# Nanobody variants against a bacterial plasmid stabilization protein

The nanobody covered a largely helical surface of a bacterial plasmid stabilization protein, where hydrophobic side chains lay among many arginines and a few other charged residues. All structures and outcomes described here were predicted by a model and, though plausible, have not been verified by experiment.

Target sequence: MARHKLEISRTAERQLRKLPADDRRRVARAMVALGDEPHPPGSRKLTGYDDVFRVRVGVYRIIYSVASRTLVIIILKIGHRKDIYR

Starting nanobody: EVQLVESGGGVVQPGGSLRLSCAASGFDISDYLMYWYRQAAGIERELIASIFLRSVSDYVDSVKGRFTISRDNSENTMYLQMNSLRAEDTGLYYCASERKPTSEPPGEEDLYWGQGTLVTVSS

Folding the sequences together gives this model.
Amino acid sequence: MARHKLEISRTAERQLRKLPADDRRRVARAMVALGDEPHPPGSRKLTGYDDVFRVRVGVYRIIYSVASRTLVIIILKIGHRKDIYR
Amino acid sequence: EVQLVESGGGVVQPGGSLRLSCAASGFDISDYLMYWYRQAAGIERELIASIFLRSVSDYVDSVKGRFTISRDNSENTMYLQMNSLRAEDTGLYYCASERKPTSEPPGEEDLYWGQGTLVTVSS
């Protein structure tokens, strides 16, 4: 399966930079893995969107879009798990 | 075949500068978390810098402000600009990338490694 190209929104980039360094690398590693497997175990499609998904990494979640025809993943935002319940 | 080839090491006086290169083949570096490690005599290999995507970079405190990681995606090459070099920066410098990127931290067996390039800082 061909790897998807990763892109990152300005919002997600700022959020990634604010994480502690160990968490930042763990989250970045998960984003790299999405390039090879856009729908890993535990990913969920977001209600109301055709191509937007969520995956958890520790206490964080990554919101991303998958454009399978162009083989692009856009990392849209990164949030702390507590923030997603409200 | 994945290969990483470092170059640019040499002998330099304290306060001097060097620019290391890591030429990659067999994969597109723009999509991966890329690393610089160094190893001084008698100590374990130390992660010193990483770069992810456009401009998300990290440094250990001992090199912050003196070293700059960057890359040129059109040449598939990563760089480490080292300024204000000190004797304690002497060591063998490696570039690295993850063989199978996952959310889990890689062990050294999970990384592709270059052969290393030697940096000696001495008067």

Numbering runs sequentially along each chain, without an antibody scheme. Initially, the binder's CDR1 loop met target Arg3, Lys5 and Val32, CDR2 lay across target residues including Glu13, Leu16, Arg24 and Ala28, and CDR3 reached target Arg29 and Val32.

## Trial 1

Asp28Gln, Tyr32Asp, Val56Tyr and Ser103Asp together were predicted to weaken binding greatly, so the starting design remained the baseline. Binder Tyr32 had rested against target Arg3 and Val32, and binder Val56 against target Leu16 and Arg24. The variant could not be placed reliably, and no single mutation could be blamed.

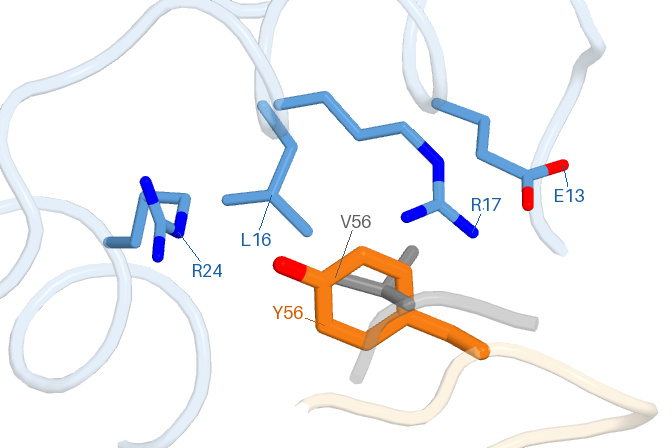
Val56Tyr, with the old side chain gray and the new one orange, beside target Glu13, Leu16, Arg17 and Arg24 in blue. These views use one predicted model apiece and draw its polar contacts as dashes; the description keeps to bonds found in a majority of the models.

## Trial 2

Ser57Thr with Ser103Pro gave a better predicted binder, which became the baseline. Where serine had only grazed the target, Pro103 packed against target Arg26 and Ala30 and made a backbone hydrogen bond to Arg29. Binder Glu104 gained a salt bridge to target Arg26, while Thr57 just reached target Arg24. Proline may have steadied CDR3, though its effect was not isolated.

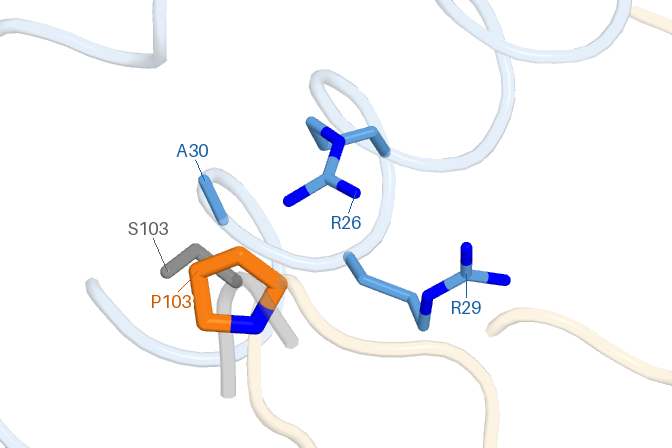
Ser103Pro beside target Arg26, Arg29 and Ala30.

## Trial 3

With Phe52Leu and Val56Trp, predicted binding was weaker, and both were dropped. Binder Phe52 had touched target Leu6, Leu16, Ala28, Met31 and Val32; leucine reached only Ala28. Tryptophan kept valine's partners, but neighbouring Ser55 lost its hydrogen bond to target Arg17. Either reduced packing or crowding could have contributed.

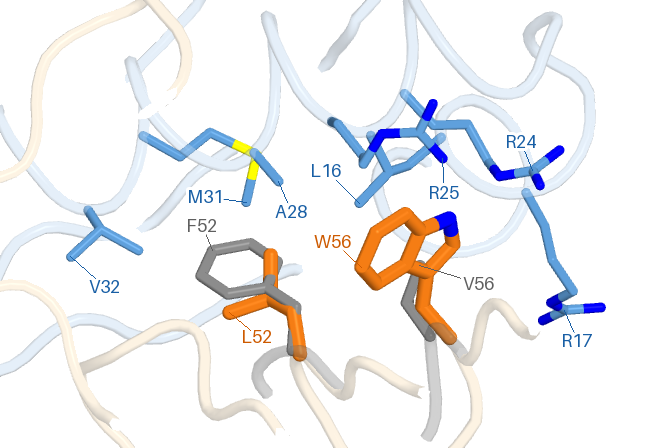
Phe52Leu and Val56Trp among target Leu16, Arg17, Arg24, Ala28, Met31 and Val32.

## Trial 4

Arg54Ser left predicted binding about the same and was not kept. The binder's arginine had formed a salt bridge with target Glu13 and a hydrogen bond to the backbone of target Ile8, whereas serine made no lasting contact. Those bonds may barely have repaid the cost of immobilizing a long, hydrated side chain.

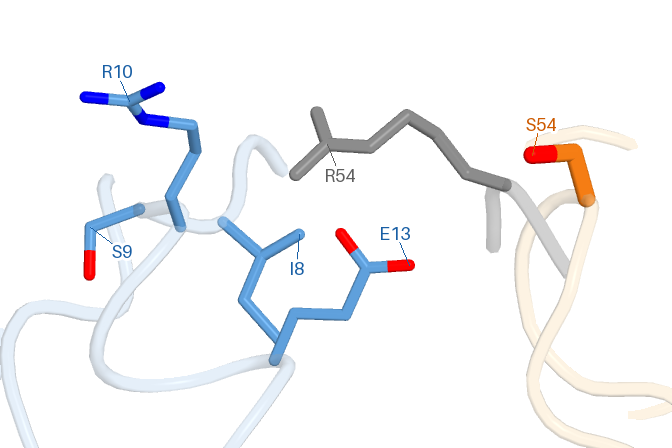
Arg54Ser near target Ile8, Ser9, Arg10 and Glu13.

## Trial 5

Pairing Arg54Ser with Asp58Asn produced a far poorer predicted binder, leaving the baseline unchanged. Binder Asp58 had formed salt bridges with target Arg24 and Arg25, and the variant had no dependable placement. Because Arg54Ser alone was tolerated, the comparison implicated Asp58Asn, probably because asparagine keeps the shape but loses the charge.

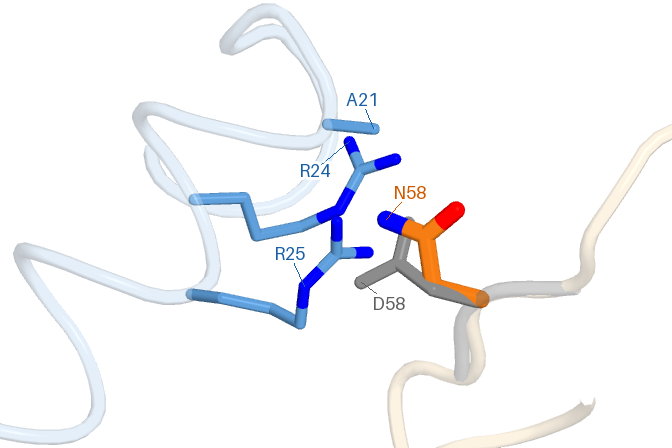
Asp58Asn, laid onto the earlier design's pose, near target Ala21, Arg24 and Arg25.

## Trial 6

The variant carrying Tyr35Leu and Asp58Trp was predicted to bind far worse and was discarded. Its position on the target was uncertain. Binder Tyr35 had only brushed target Arg29, so replacing the acid facing target Arg24 and Arg25 seemed the likelier cause.

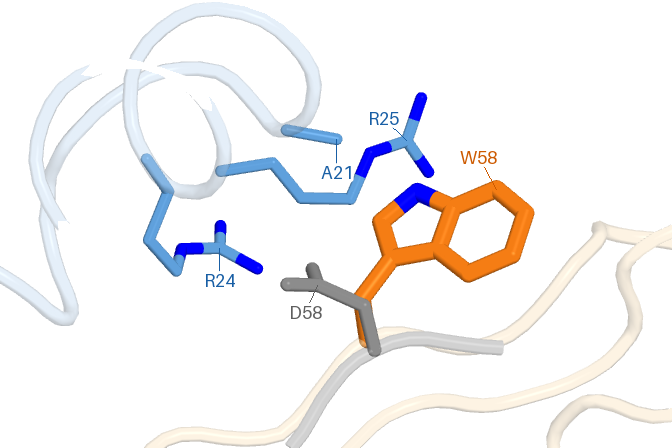
Asp58Trp beside target Ala21, Arg24 and Arg25.

## Trial 7

Tyr35Ala made little difference to predicted binding, and the baseline stood. The glancing contact with target Arg29 disappeared, binder Tyr32 lost its hydrogen bond to target Arg3, and binder Pro101 gained packing against target Ala33. The ring at position 35 appeared dispensable in this background.

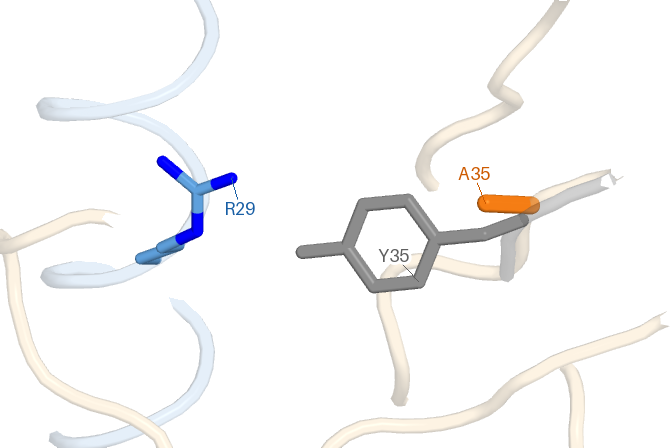
Tyr35Ala near target Arg29.

## Trial 8

Ser50Asn and Asp58Leu were predicted to weaken binding sharply, and neither was retained. Binder Ser50 had scarcely met target Arg25, while leucine could not replace the salt bridges of binder Asp58. No trustworthy pose emerged, again consistent with a need for that negative charge.

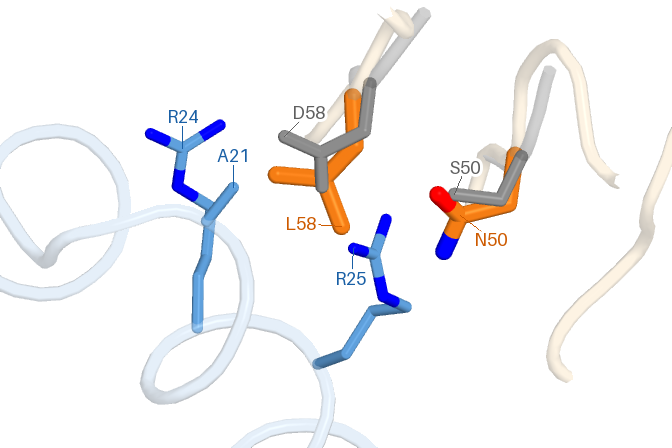
Asp58Leu and Ser50Asn near target Ala21, Arg24 and Arg25.

## Trial 9

Phe52Leu alone gave a comparable predicted binder and was not adopted. Leucine touched only target Arg24 and Ala28, but binder Leu33 gained contact with target Val32, and binder Leu53 with target Met31 and Val32, perhaps compensating. This suggested that the decline in trial 3 came from Val56Trp, alone or in combination with the leucine.

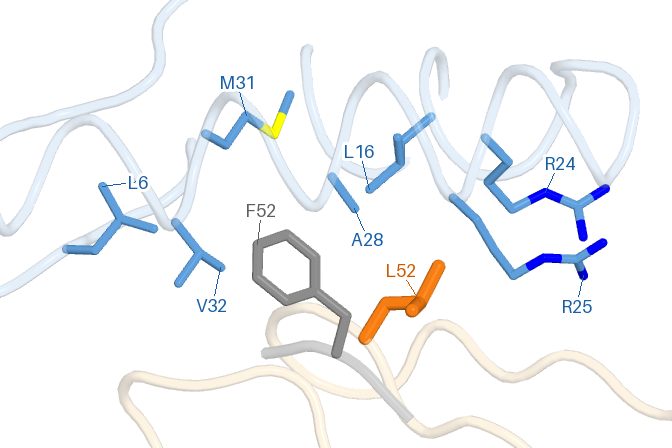
Phe52Leu among target Leu6, Leu16, Arg24, Ala28, Met31 and Val32.

## Trial 10

After Tyr32Trp and Ser55Trp, predicted binding was weaker, so the baseline held. Binder Trp32 kept tyrosine's packing but not its hydrogen bond to target Arg3, and Trp55 leaned on target Glu13. Salt bridges from binder Asp31 to target Lys5 and binder Glu104 to target Arg26 vanished, suggesting that the added bulk disturbed the fit.

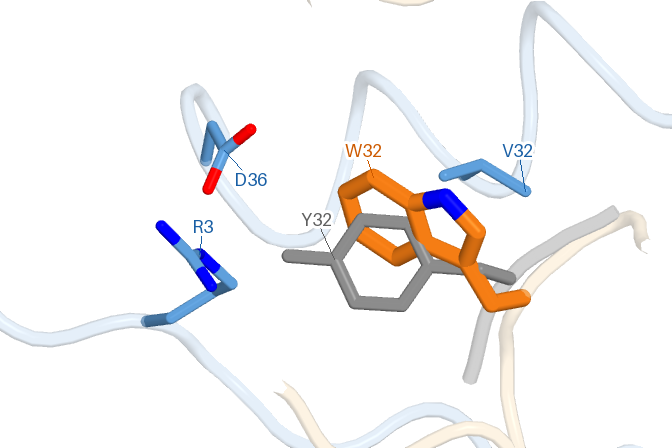
Tyr32Trp beside target Arg3, Val32 and Asp36.

## Trial 11

Ile29Ala and Arg54Lys were predicted to strengthen binding, and both entered the baseline. Binder position 29 had no persistent target contact before or after. Lysine gave up arginine's bonds to target Ile8 and Glu13, and binder Asp31 lost its backbone hydrogen bond to target Arg3. The contacts did not explain the gain.

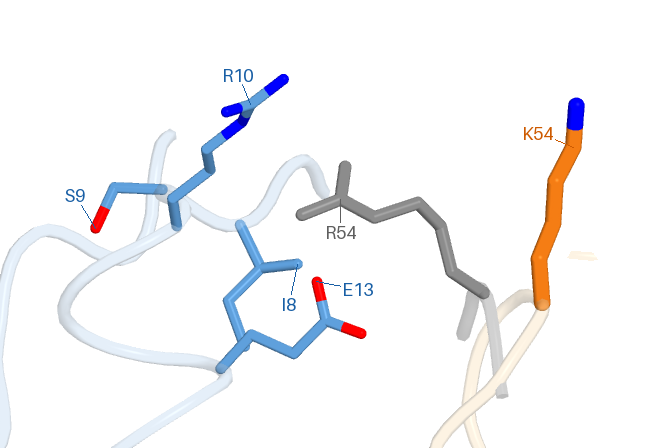
Arg54Lys near target Ile8, Ser9, Arg10 and Glu13.

## Trial 12

Ser30Tyr with Thr102Tyr made a much poorer predicted binder, which was set aside. Binder Ser30's hydrogen bond to target Lys5 gave way to faint contacts with Lys5 and Leu6, while position 102 still only skimmed target Arg29. Binder Glu104 also lost its salt bridge to target Arg26. Neither ring found appreciable packing on the target in return.

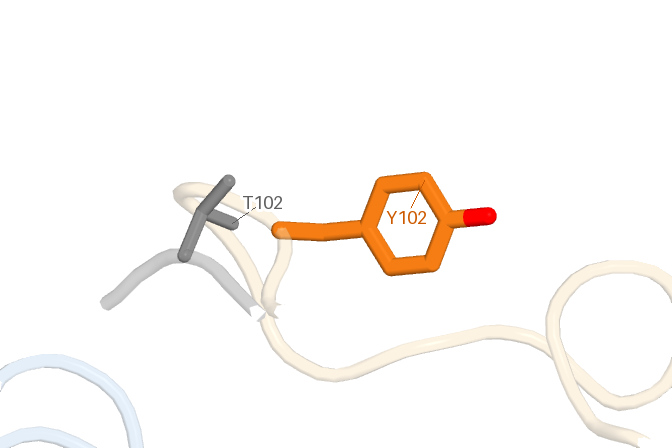
Thr102Tyr, with no target residue close enough to be drawn.

## Trial 13

With Glu98Asp, the nanobody was predicted to bind better and became the baseline. The shorter CDR3 acid still lay against target Arg29 but lost that salt bridge, and binder Glu104 lost its own to target Arg26. Binder Leu33 gained packing against target Arg25. A closer fit may have outweighed the lost charge pairs.

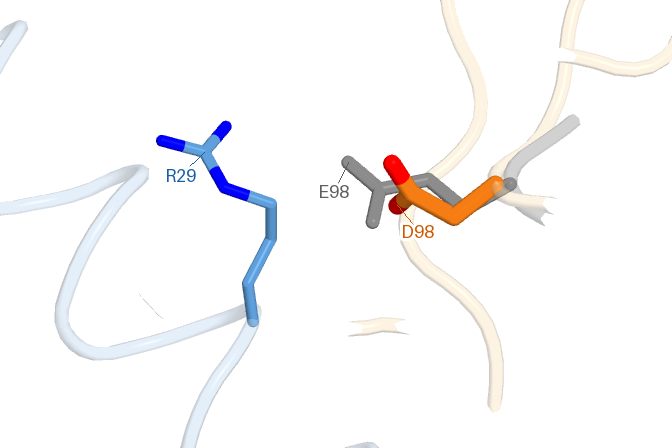
Glu98Asp beside target Arg29.

## Trial 14

Leu33Ile, Leu53Gly, Lys54Arg and Glu108Leu together gave stronger predicted binding and were all carried forward. Binder position 33 exchanged target Arg25 for Ala28, Arg29 and Val32, a more hydrophobic setting suited to isoleucine. Gly53 surrendered leucine's packing against target Ile8, which binder Phe52 picked up. Restored Arg54 paired with target Glu13, while binder Ser55 lost hydrogen bonding. Position 108 stayed clear of the target. The credit could not be divided among the mutations.

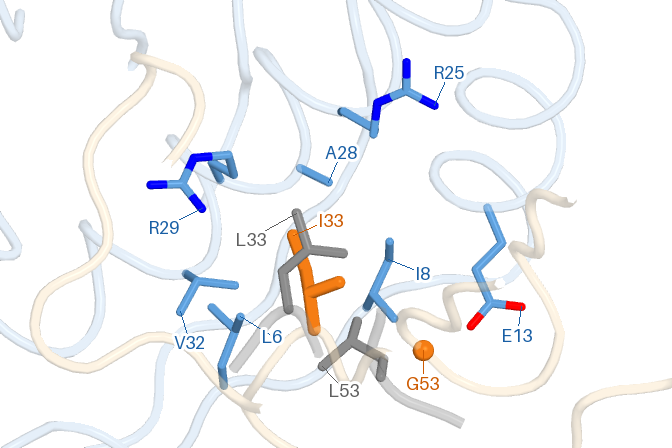
Leu33Ile and Leu53Gly among target Ile8, Glu13, Arg25, Ala28, Arg29 and Val32.

## Trial 15

The combination of Asp31Gln, Arg54Lys, Asp58Leu and Pro101Tyr was predicted to bind worse and was rejected. Binder position 31 lost salt bridges to target Arg3 and Lys5, position 54 to Glu13, and position 58 to Arg24. Leu58 instead touched target Ala21 and Arg25, and Tyr101 traded target Val32 for Arg29 and Ala33. The new contacts apparently could not replace the charge pairing.

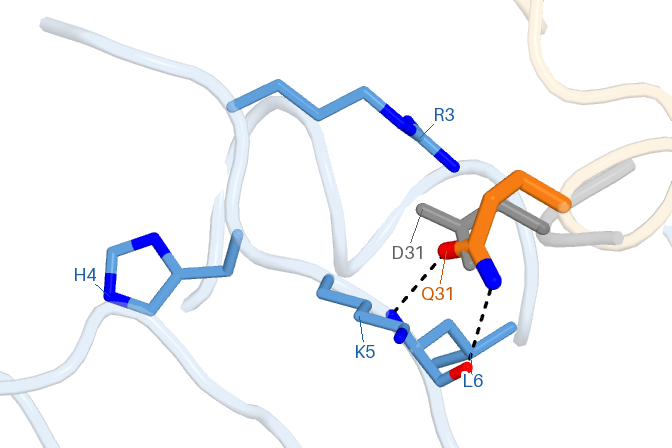
Asp31Gln beside target Arg3, His4, Lys5 and Leu6.

## Trial 16

Pro103Tyr left predicted binding essentially unchanged, so proline stayed. Tyrosine preserved the packing against target Ala30 and added a backbone hydrogen bond to Arg29, against which binder Pro105 replaced Pro106. Proline's rigidity therefore seemed unnecessary in this background.

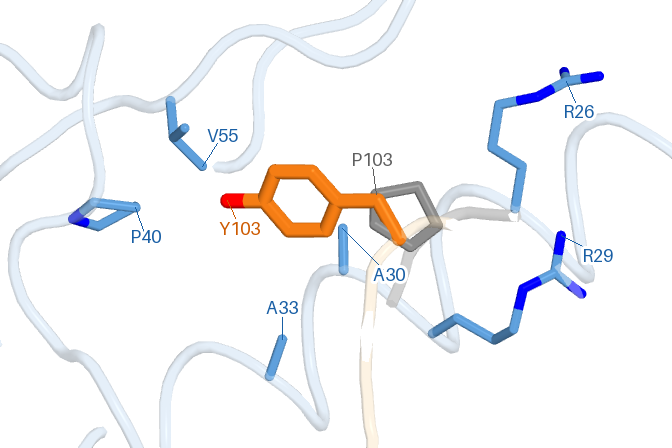
Pro103Tyr near target Arg26, Arg29, Ala30 and Ala33.

## What the predictions favored

The best design came from trial 14 and was a far better predicted binder than the start, with a confidently modelled interface. It carried Ile29Ala, Leu33Ile, Leu53Gly, Ser57Thr, Glu98Asp, Ser103Pro and Glu108Leu.

Final nanobody: EVQLVESGGGVVQPGGSLRLSCAASGFDASDYIMYWYRQAAGIERELIASIFGRSVTDYVDSVKGRFTISRDNSENTMYLQMNSLRAEDTGLYYCASDRKPTPEPPGLEDLYWGQGTLVTVSS

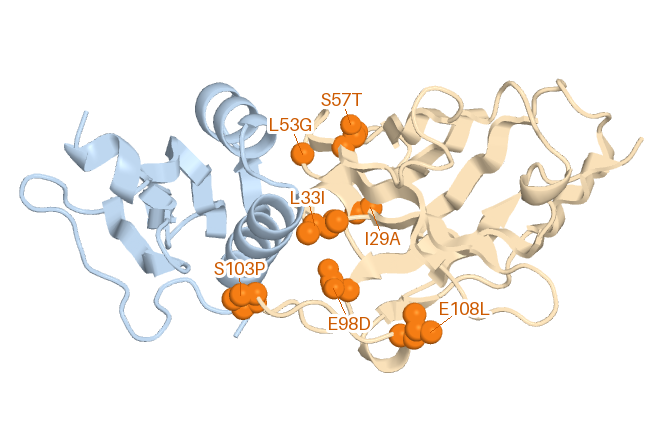
The whole final complex, with the target pale blue, the binder pale orange and side chains that differ from the start as orange spheres.

The predictions favored a hydrophobic centre bordered by acids. Binder Phe52, Ile33 and Val56 covered the patch around target Leu16, Ala28, Met31 and Val32, although leucine was tolerated at 52. Binder Asp58, facing target Arg24, had the best-supported charge preference, since every variant lacking it fared worse. In the final model, binder Asp31 also paired with target Arg3 and Lys5, and Asp98, preferred over glutamate, with target Arg29.

At the edges, binder Ser30, Tyr32 and Ser55 supplied hydrogen bonds, and either proline or tyrosine at 103 covered target Ala30. Binder positions 35 and 54 accepted smaller side chains. The predictions argued against neutralizing Asp58 and, more tentatively because those mutations came in groups, against large aromatic residues at binder positions 30, 55 and 56.